Nanobody variants against a DUF1579 domain-containing protein

Target sequence: MSDHTDAQLQALDRLVGTWRVTGGSEGTVTYRWLEGGHFLVQDVDLTQEGMRIKGMEVIGRERPFGADAPGADLRSWYYDSQGSTFAYVYELEGDTLTIWSGEKGSPAYYKGTFDAAGTSVTGAWVYPGGGGYDSAMTRVS

Starting nanobody, numbered sequentially along the chain: QLQLVESGGGLVQAGGSMRLSCAASRNLIGFEKGWHRQAPGKQRELVAKIFMKSIDYADSVKGRFTISRDNTKNTVYLQMNSLKVEDTAVYYCAARDMMEDEDYWGQGTQVTVSS

Computed backbone of the complex, before any changes:
Amino acid sequence: MSDHTDAQLQALDRLVGTWRVTGGSEGTVTYRWLEGGHFLVQDVDLTQEGMRIKGMEVIGRERPFGADAPGADLRSWYYDSQGSTFAYVYELEGDTLTIWSGEKGSPAYYKGTFDAAGTSVTGAWVYPGGGGYDSAMTRVS
Amino acid sequence: QLQLVESGGGLVQAGGSMRLSCAASRNLIGFEKGWHRQAPGKQRELVAKIFMKSIDYADSVKGRFTISRDNTKNTVYLQMNSLKVEDTAVYYCAARDMMEDEDYWGQGTQVTVSS
């Protein structure tokens, strides 16, 4: 369950569940709340470029030991079976989900849009220099 | 630090075939992989590139050359068939880190097509 006093974090509840991913990567992702409602956890089981990638991502507001309040951004760290360590910033505005690589405003990002029923997100990853790939997900549960 | 090492070049008669290999020092998942070539007195030109499910070829090699990859072996290949004298060049393996927008290049391998 999300922290109900944090509207931006609560909005990520729309992701909870299991999704079939298609496009440049194919497979399954699953989102769940970590107990306490402060972090959304994504489990990744995708095939990309012929390689199976299993990963985990934790999304929420960072609060270092001793801090009075959580940070402003919905930040994440992503780790996988290839040894990747990626950081992201999440934004969900209306039906538009943006995932910035590293920091908000990065030239590398995902942008996707929920359909009206909330059962699919259609979008693309964009990279510096204009390359990228389509990526969509359709709710399984 | 990414290092790329080409192999498989050499002398071949026109009409023949040759396969180039490029060994990378790490996996290239998420990289755009490619082959470029530079003939004497000419600018370096793209031959083929592959990123995710997208493959592009220079018009001059379409139907004759095939780029492929094996990410389990950190290797990119260029199969060259129906070779022509004008394919003579130094061939370079290239990889672009799409996230950092940074290019990495091998030292090149000579391909010489004799008539």

All structures and effects on binding are a model's predictions, presumably reasonable but not measured.

1. Problem: What do the binder swaps M52W in CDR2 and M99W in CDR3 do together? Solution: They are predicted to impair binding greatly, so the start remains the reference, the best design so far. M52 lay against target G24, Q48, E49 and Y133, and M99 against target A108 and Y127, but the variant has no reliable placement. Either tryptophan may be too bulky.

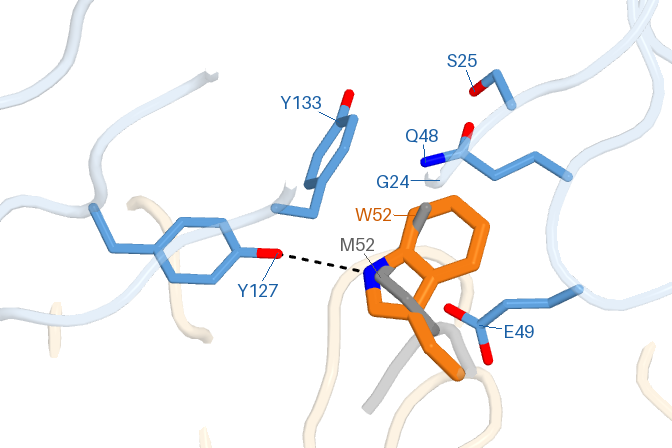
M52W is shown near target G24, Q48, E49 and Y133, with the old side chain gray, the new one orange and target residues blue. These views use one predicted model apiece and draw its polar contacts as dashes; the text goes by what most predictions agree on, which may be fewer bonds.

2. Problem: How does I29L in the binder's CDR1 fare? Solution: It is expected to help and becomes the reference. Leucine keeps target Q48 and M51 while trading Q82 for E49 and I53. Branching farther from the backbone may suit this partly hydrophobic patch.

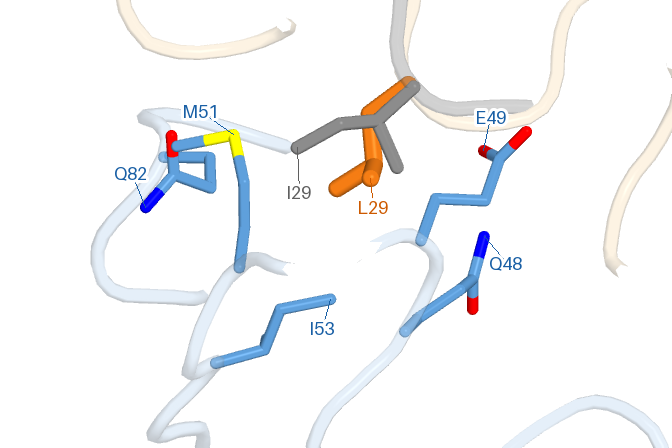
I29L is shown with target Q48, E49, M51, I53 and Q82.

3. Problem: What about L29K at the same position? Solution: This swap is expected to hurt badly, and no dependable pose emerges. A charged lysine probably suits target M51 and I53 poorly.

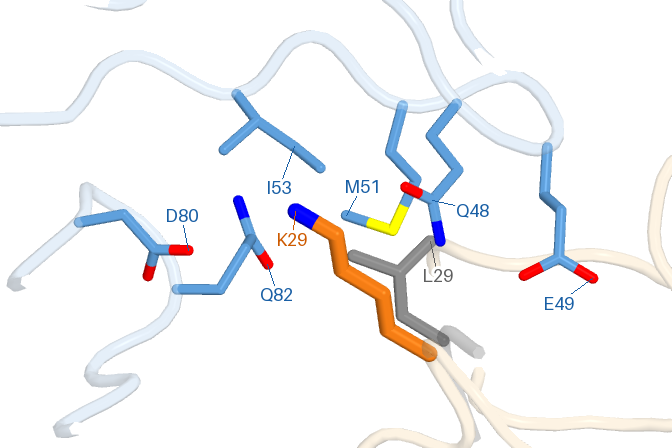
L29K is overlaid on the earlier pose near target Q48, M51 and I53.

4. Problem: What follows from M99V and D101G in CDR3? Solution: The pair is predicted to improve binding, and both swaps carry forward. V99 touches target A108 and Y127, whereas the reference's M99 reached only Y127. G101 gives up the aspartate's contact with target P128. Snugger packing or a freer loop could be responsible, but neither swap is tested alone.

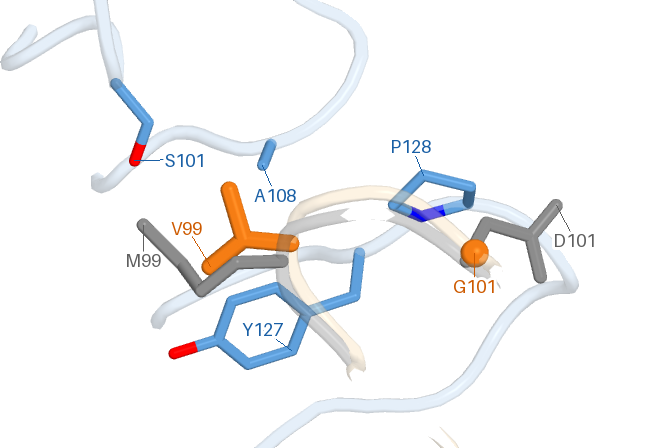
M99V and D101G appear with target S101, A108, Y127 and P128.

5. Problem: What if L29I in CDR1 accompanies M98P in CDR3? Solution: Together they are predicted to impair binding severely, leaving no trustworthy pose. They undo the favored leucine and replace a methionine that rested on target Y127 and G131. This round cannot apportion the loss.

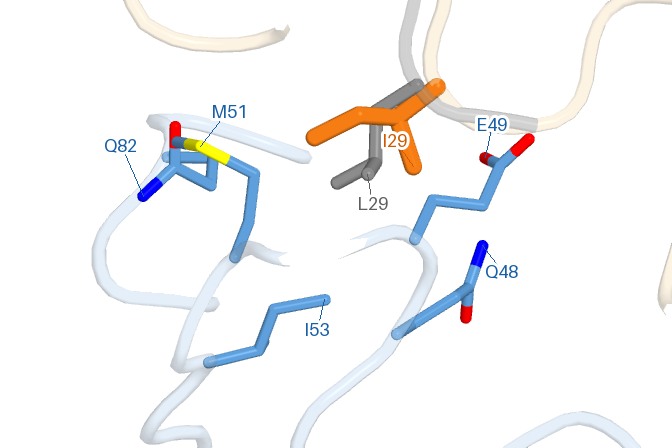
L29I is superimposed on the earlier pose beside target Q48, M51 and I53.

6. Problem: What does K53S do in CDR2? Solution: It is expected to hurt. Lysine made a salt bridge with target E26 and a hydrogen bond to the backbone of target G23. Serine, short and neutral, keeps neither.

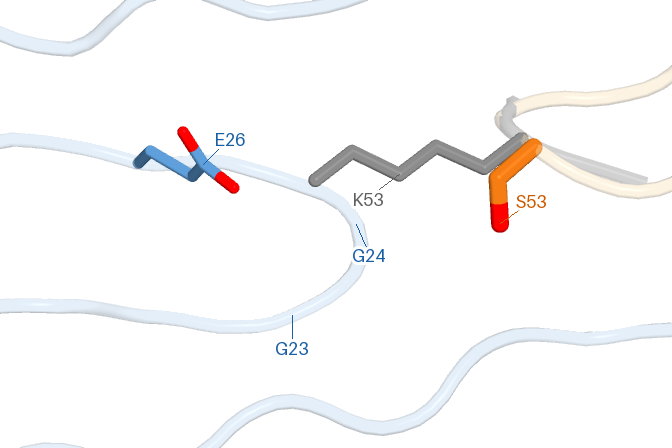
K53S is shown with target G23, G24 and E26.

7. Problem: How do L28F and K33Q in CDR1 fare? Solution: They are expected to hurt greatly, and the binder cannot be placed with confidence. L28 only grazed target E49, while K33 formed a salt bridge with it. Losing that charge may matter, as may the added ring.

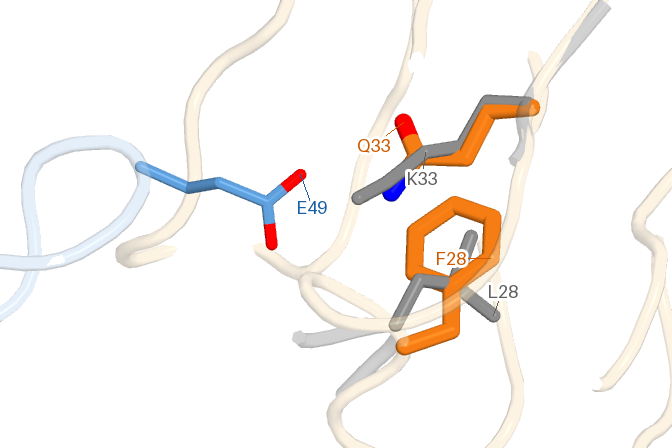
K33Q and L28F are laid onto the earlier pose near target E49.

8. Problem: What happens with V99T in CDR3? Solution: It is predicted to impair binding sharply, with no reliable pose. Threonine has nearly valine's shape, so its hydroxyl is the likely liability where valine met target A108 and Y127.

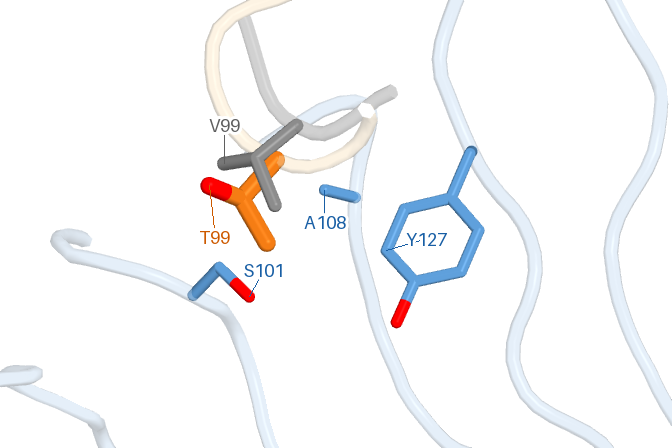
V99T appears with target S101, A108 and Y127.

9. Problem: How does L29V in CDR1 compare with the reference? Solution: It is expected to hurt badly, leaving the placement uncertain. Valine remains hydrophobic but may be too short to cover target Q48, E49, M51 and I53 as leucine did.

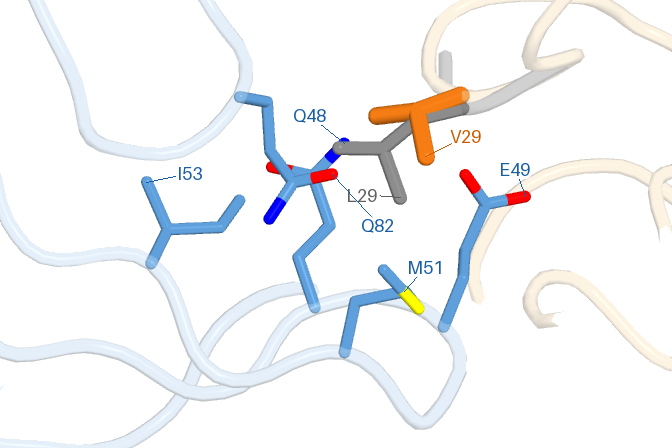
L29V is overlaid on the earlier pose by target Q48, M51 and I53.

10. Problem: What comes of L29F in CDR1 with V99I in CDR3? Solution: The combination is predicted to impair binding greatly and yields no convincing pose. Both side chains grow, so crowding is plausible near target M51, near target Y127, or both.

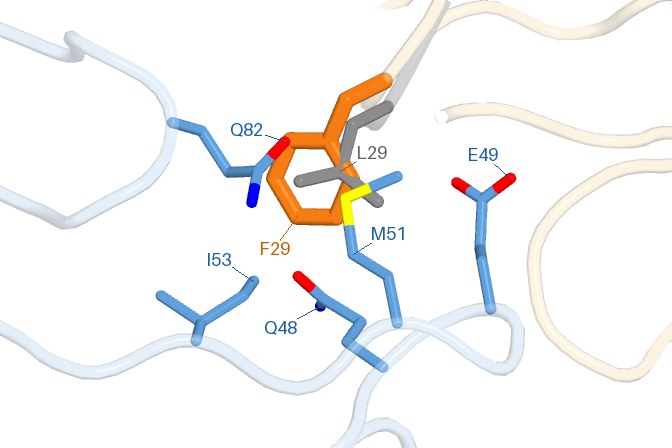
L29F is shown with target Q48, E49, M51 and I53.

11. Problem: What does G30S do in CDR1? Solution: It is expected to hurt severely. Glycine's backbone hydrogen-bonded to target E49, whereas the variant has no dependable placement. The loop may need a conformation or close approach that a side chain hinders.

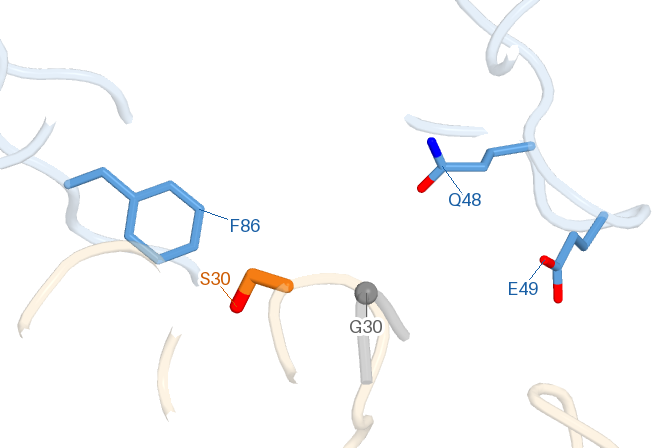
G30S appears with target Q48, E49 and F86.

12. Problem: What about M98P alone in CDR3? Solution: It is predicted to impair binding, though less than when paired with L29I. Proline keeps target Y127 but loses G131, perhaps because it lacks methionine's reach.

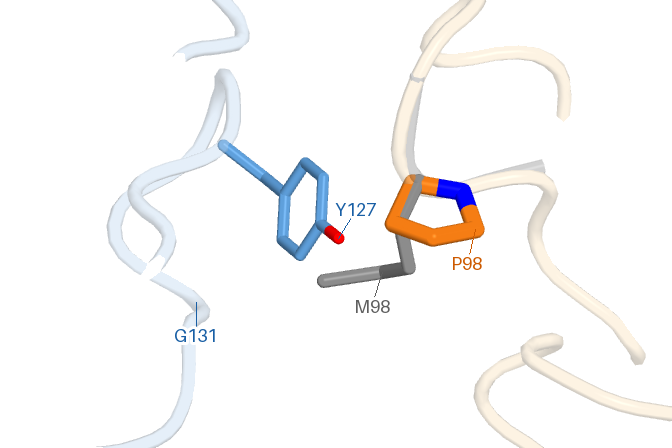
M98P is shown with target Y127 and G131.

13. Problem: How does D103T in CDR3 fare? Solution: It is predicted to improve binding and joins the reference. Neither residue holds a lasting contact with the target, but binder R96 now hydrogen-bonds to the backbone of target P128 and G130. Meanwhile binder L29 and F51 lose their packing against target Q48 and G132, respectively, and binder G30 loses its bond to target E49. Removing a nearby negative charge may free the arginine to face the target.

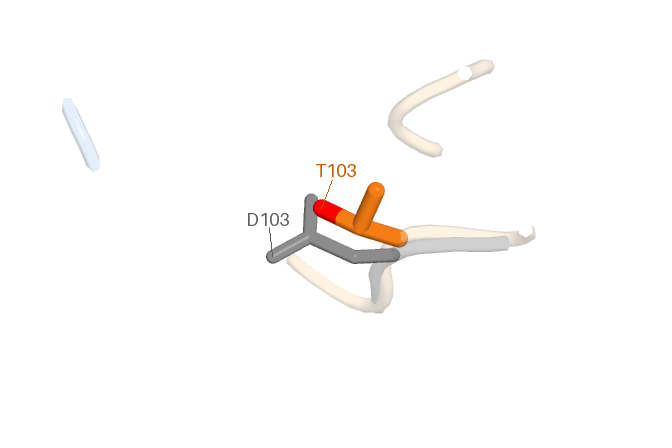
D103T is shown with no target residue close enough to draw.

14. Problem: What is the effect of R96K in CDR3? Solution: It is expected to hurt greatly. Lysine merely brushes target P128 and G129 and loses arginine's hydrogen bonds, although binder G30 regains its bond to target E49. Charge alone seems unable to replace arginine's broad, hydrogen-donating guanidinium group.

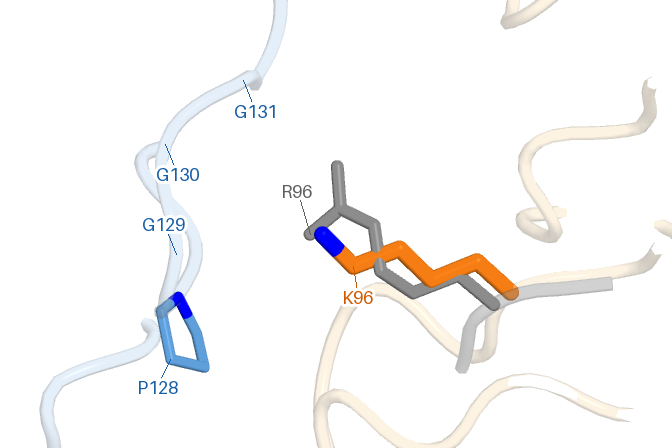
R96K appears beside target P128, G129, G130 and G131.

15. Problem: And R96N at that position? Solution: It is predicted to impair binding. Asparagine, probably too short, makes no stable target contact. Binder L29 also loses a contact with target Q82, while those lost in round 13 return. The contacts do not explain why lysine fares worse.

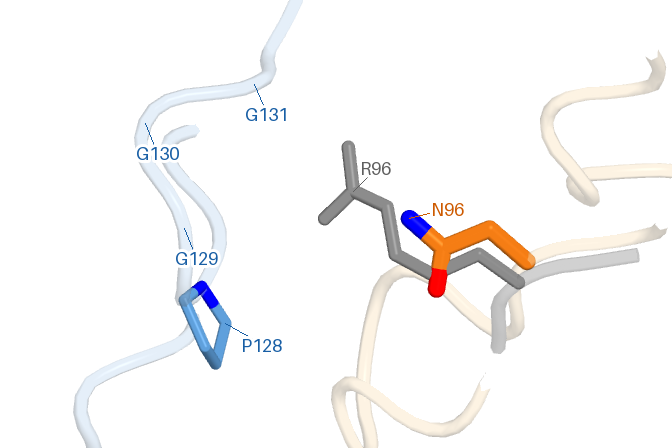
R96N appears beside target P128, G129, G130 and G131.

16. Problem: What do M52I in CDR2 and M98V in CDR3 do together? Solution: They are expected to hurt. I52 retains methionine's contacts, including a backbone hydrogen bond to target E49, while V98 keeps target Y127 but loses G131. Binder N27, N71 and R96 gain hydrogen bonds to target Q82, E49 and the G129 backbone, respectively. The lost G131 contact echoes M98P, but either swap could be responsible.

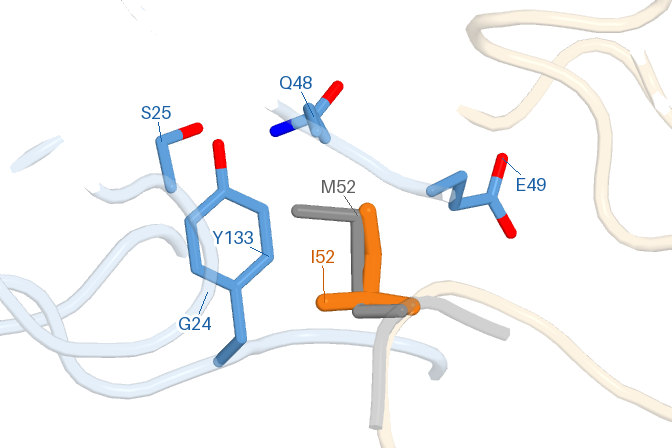
M52I is shown with target G24, Q48, E49 and Y133.

17. Problem: What happens with L28N in CDR1? Solution: It is predicted to impair binding severely, with no trustworthy pose. Leucine's glancing contact with target E49 does not explain this, so it may instead support the loop's shape.

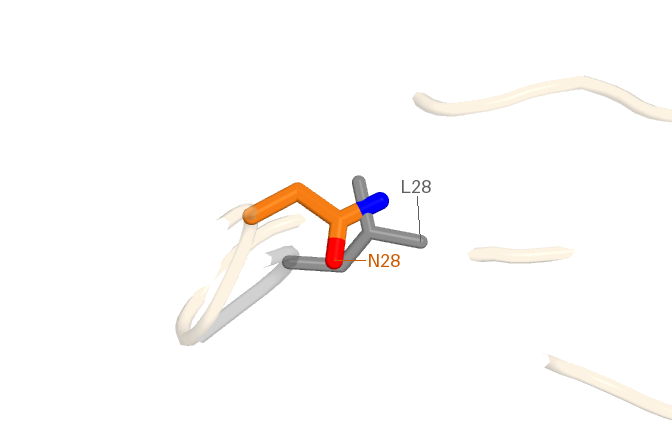
L28N is overlaid on the earlier pose, with no target residue near enough to draw.

18. Problem: How does L28F fare alone? Solution: It is expected to hurt badly, again leaving the placement unresolved. Hydrophobicity seems insufficient here without leucine's size and shape. This swap could account for round 7 by itself, so the effect of K33Q remains unknown.

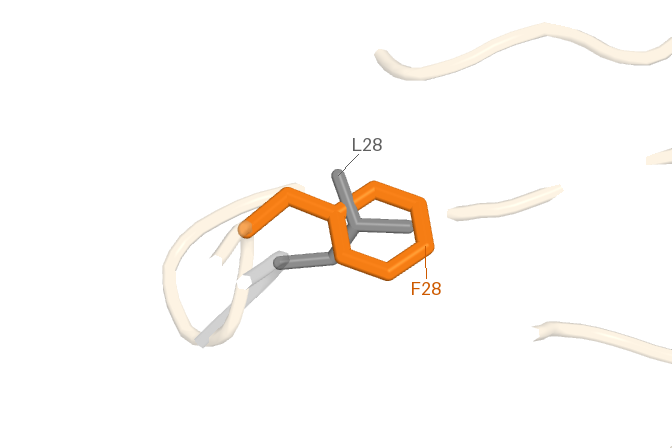
L28F is laid onto the earlier pose, with no target residue near enough to draw.

The best design overall carries I29L, M99V, D101G and D103T: QLQLVESGGGLVQAGGSMRLSCAASRNLLGFEKGWHRQAPGKQRELVAKIFMKSIDYADSVKGRFTISRDNTKNTVYLQMNSLKVEDTAVYYCAARDMVEGETYWGQGTQVTVSS

Together these swaps are predicted to improve binding greatly over the start, with moderate confidence in the modelled interface.

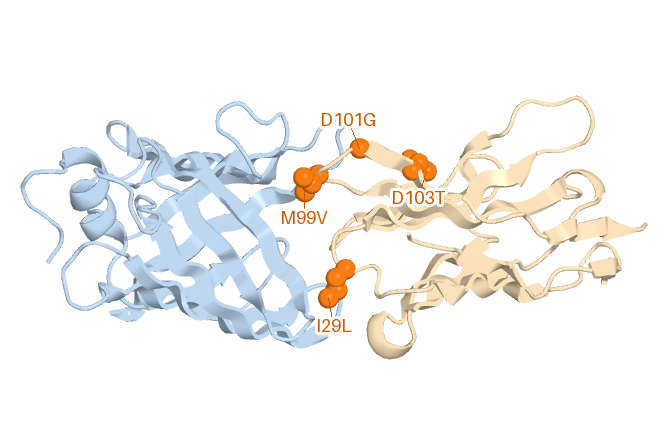
The final complex is shown with the target pale blue, the binder pale orange and the side chains that differ from the start as orange spheres.

What does this target want from a binder? The predictions favor closely fitted nonpolar side chains: leucine at binder position 29 against the target strand bearing M51, valine at 99 against target A108 and Y127, and methionine at 98 spanning target Y127 and G131. Binder F51 and M52 add packing around target Y133, though neither is varied alone.

Along the target's loops, they favor long, positively charged hydrogen-bond donors: binder K53 for target E26 and the G23 backbone, and binder R96 for the backbone of target P128 and G130, apparently aided by threonine in place of aspartate at binder position 103. Binder K33 and framework R69 form salt bridges with target E49, while framework N71 and T72 rest on target M51, although their separate contributions are untested.

The predictions argue against a charged or smaller residue at binder position 29, a polar one at 99, shorter side chains at 53, 96 or 98, and replacing L28 or G30, even though those two make little contact in the final model.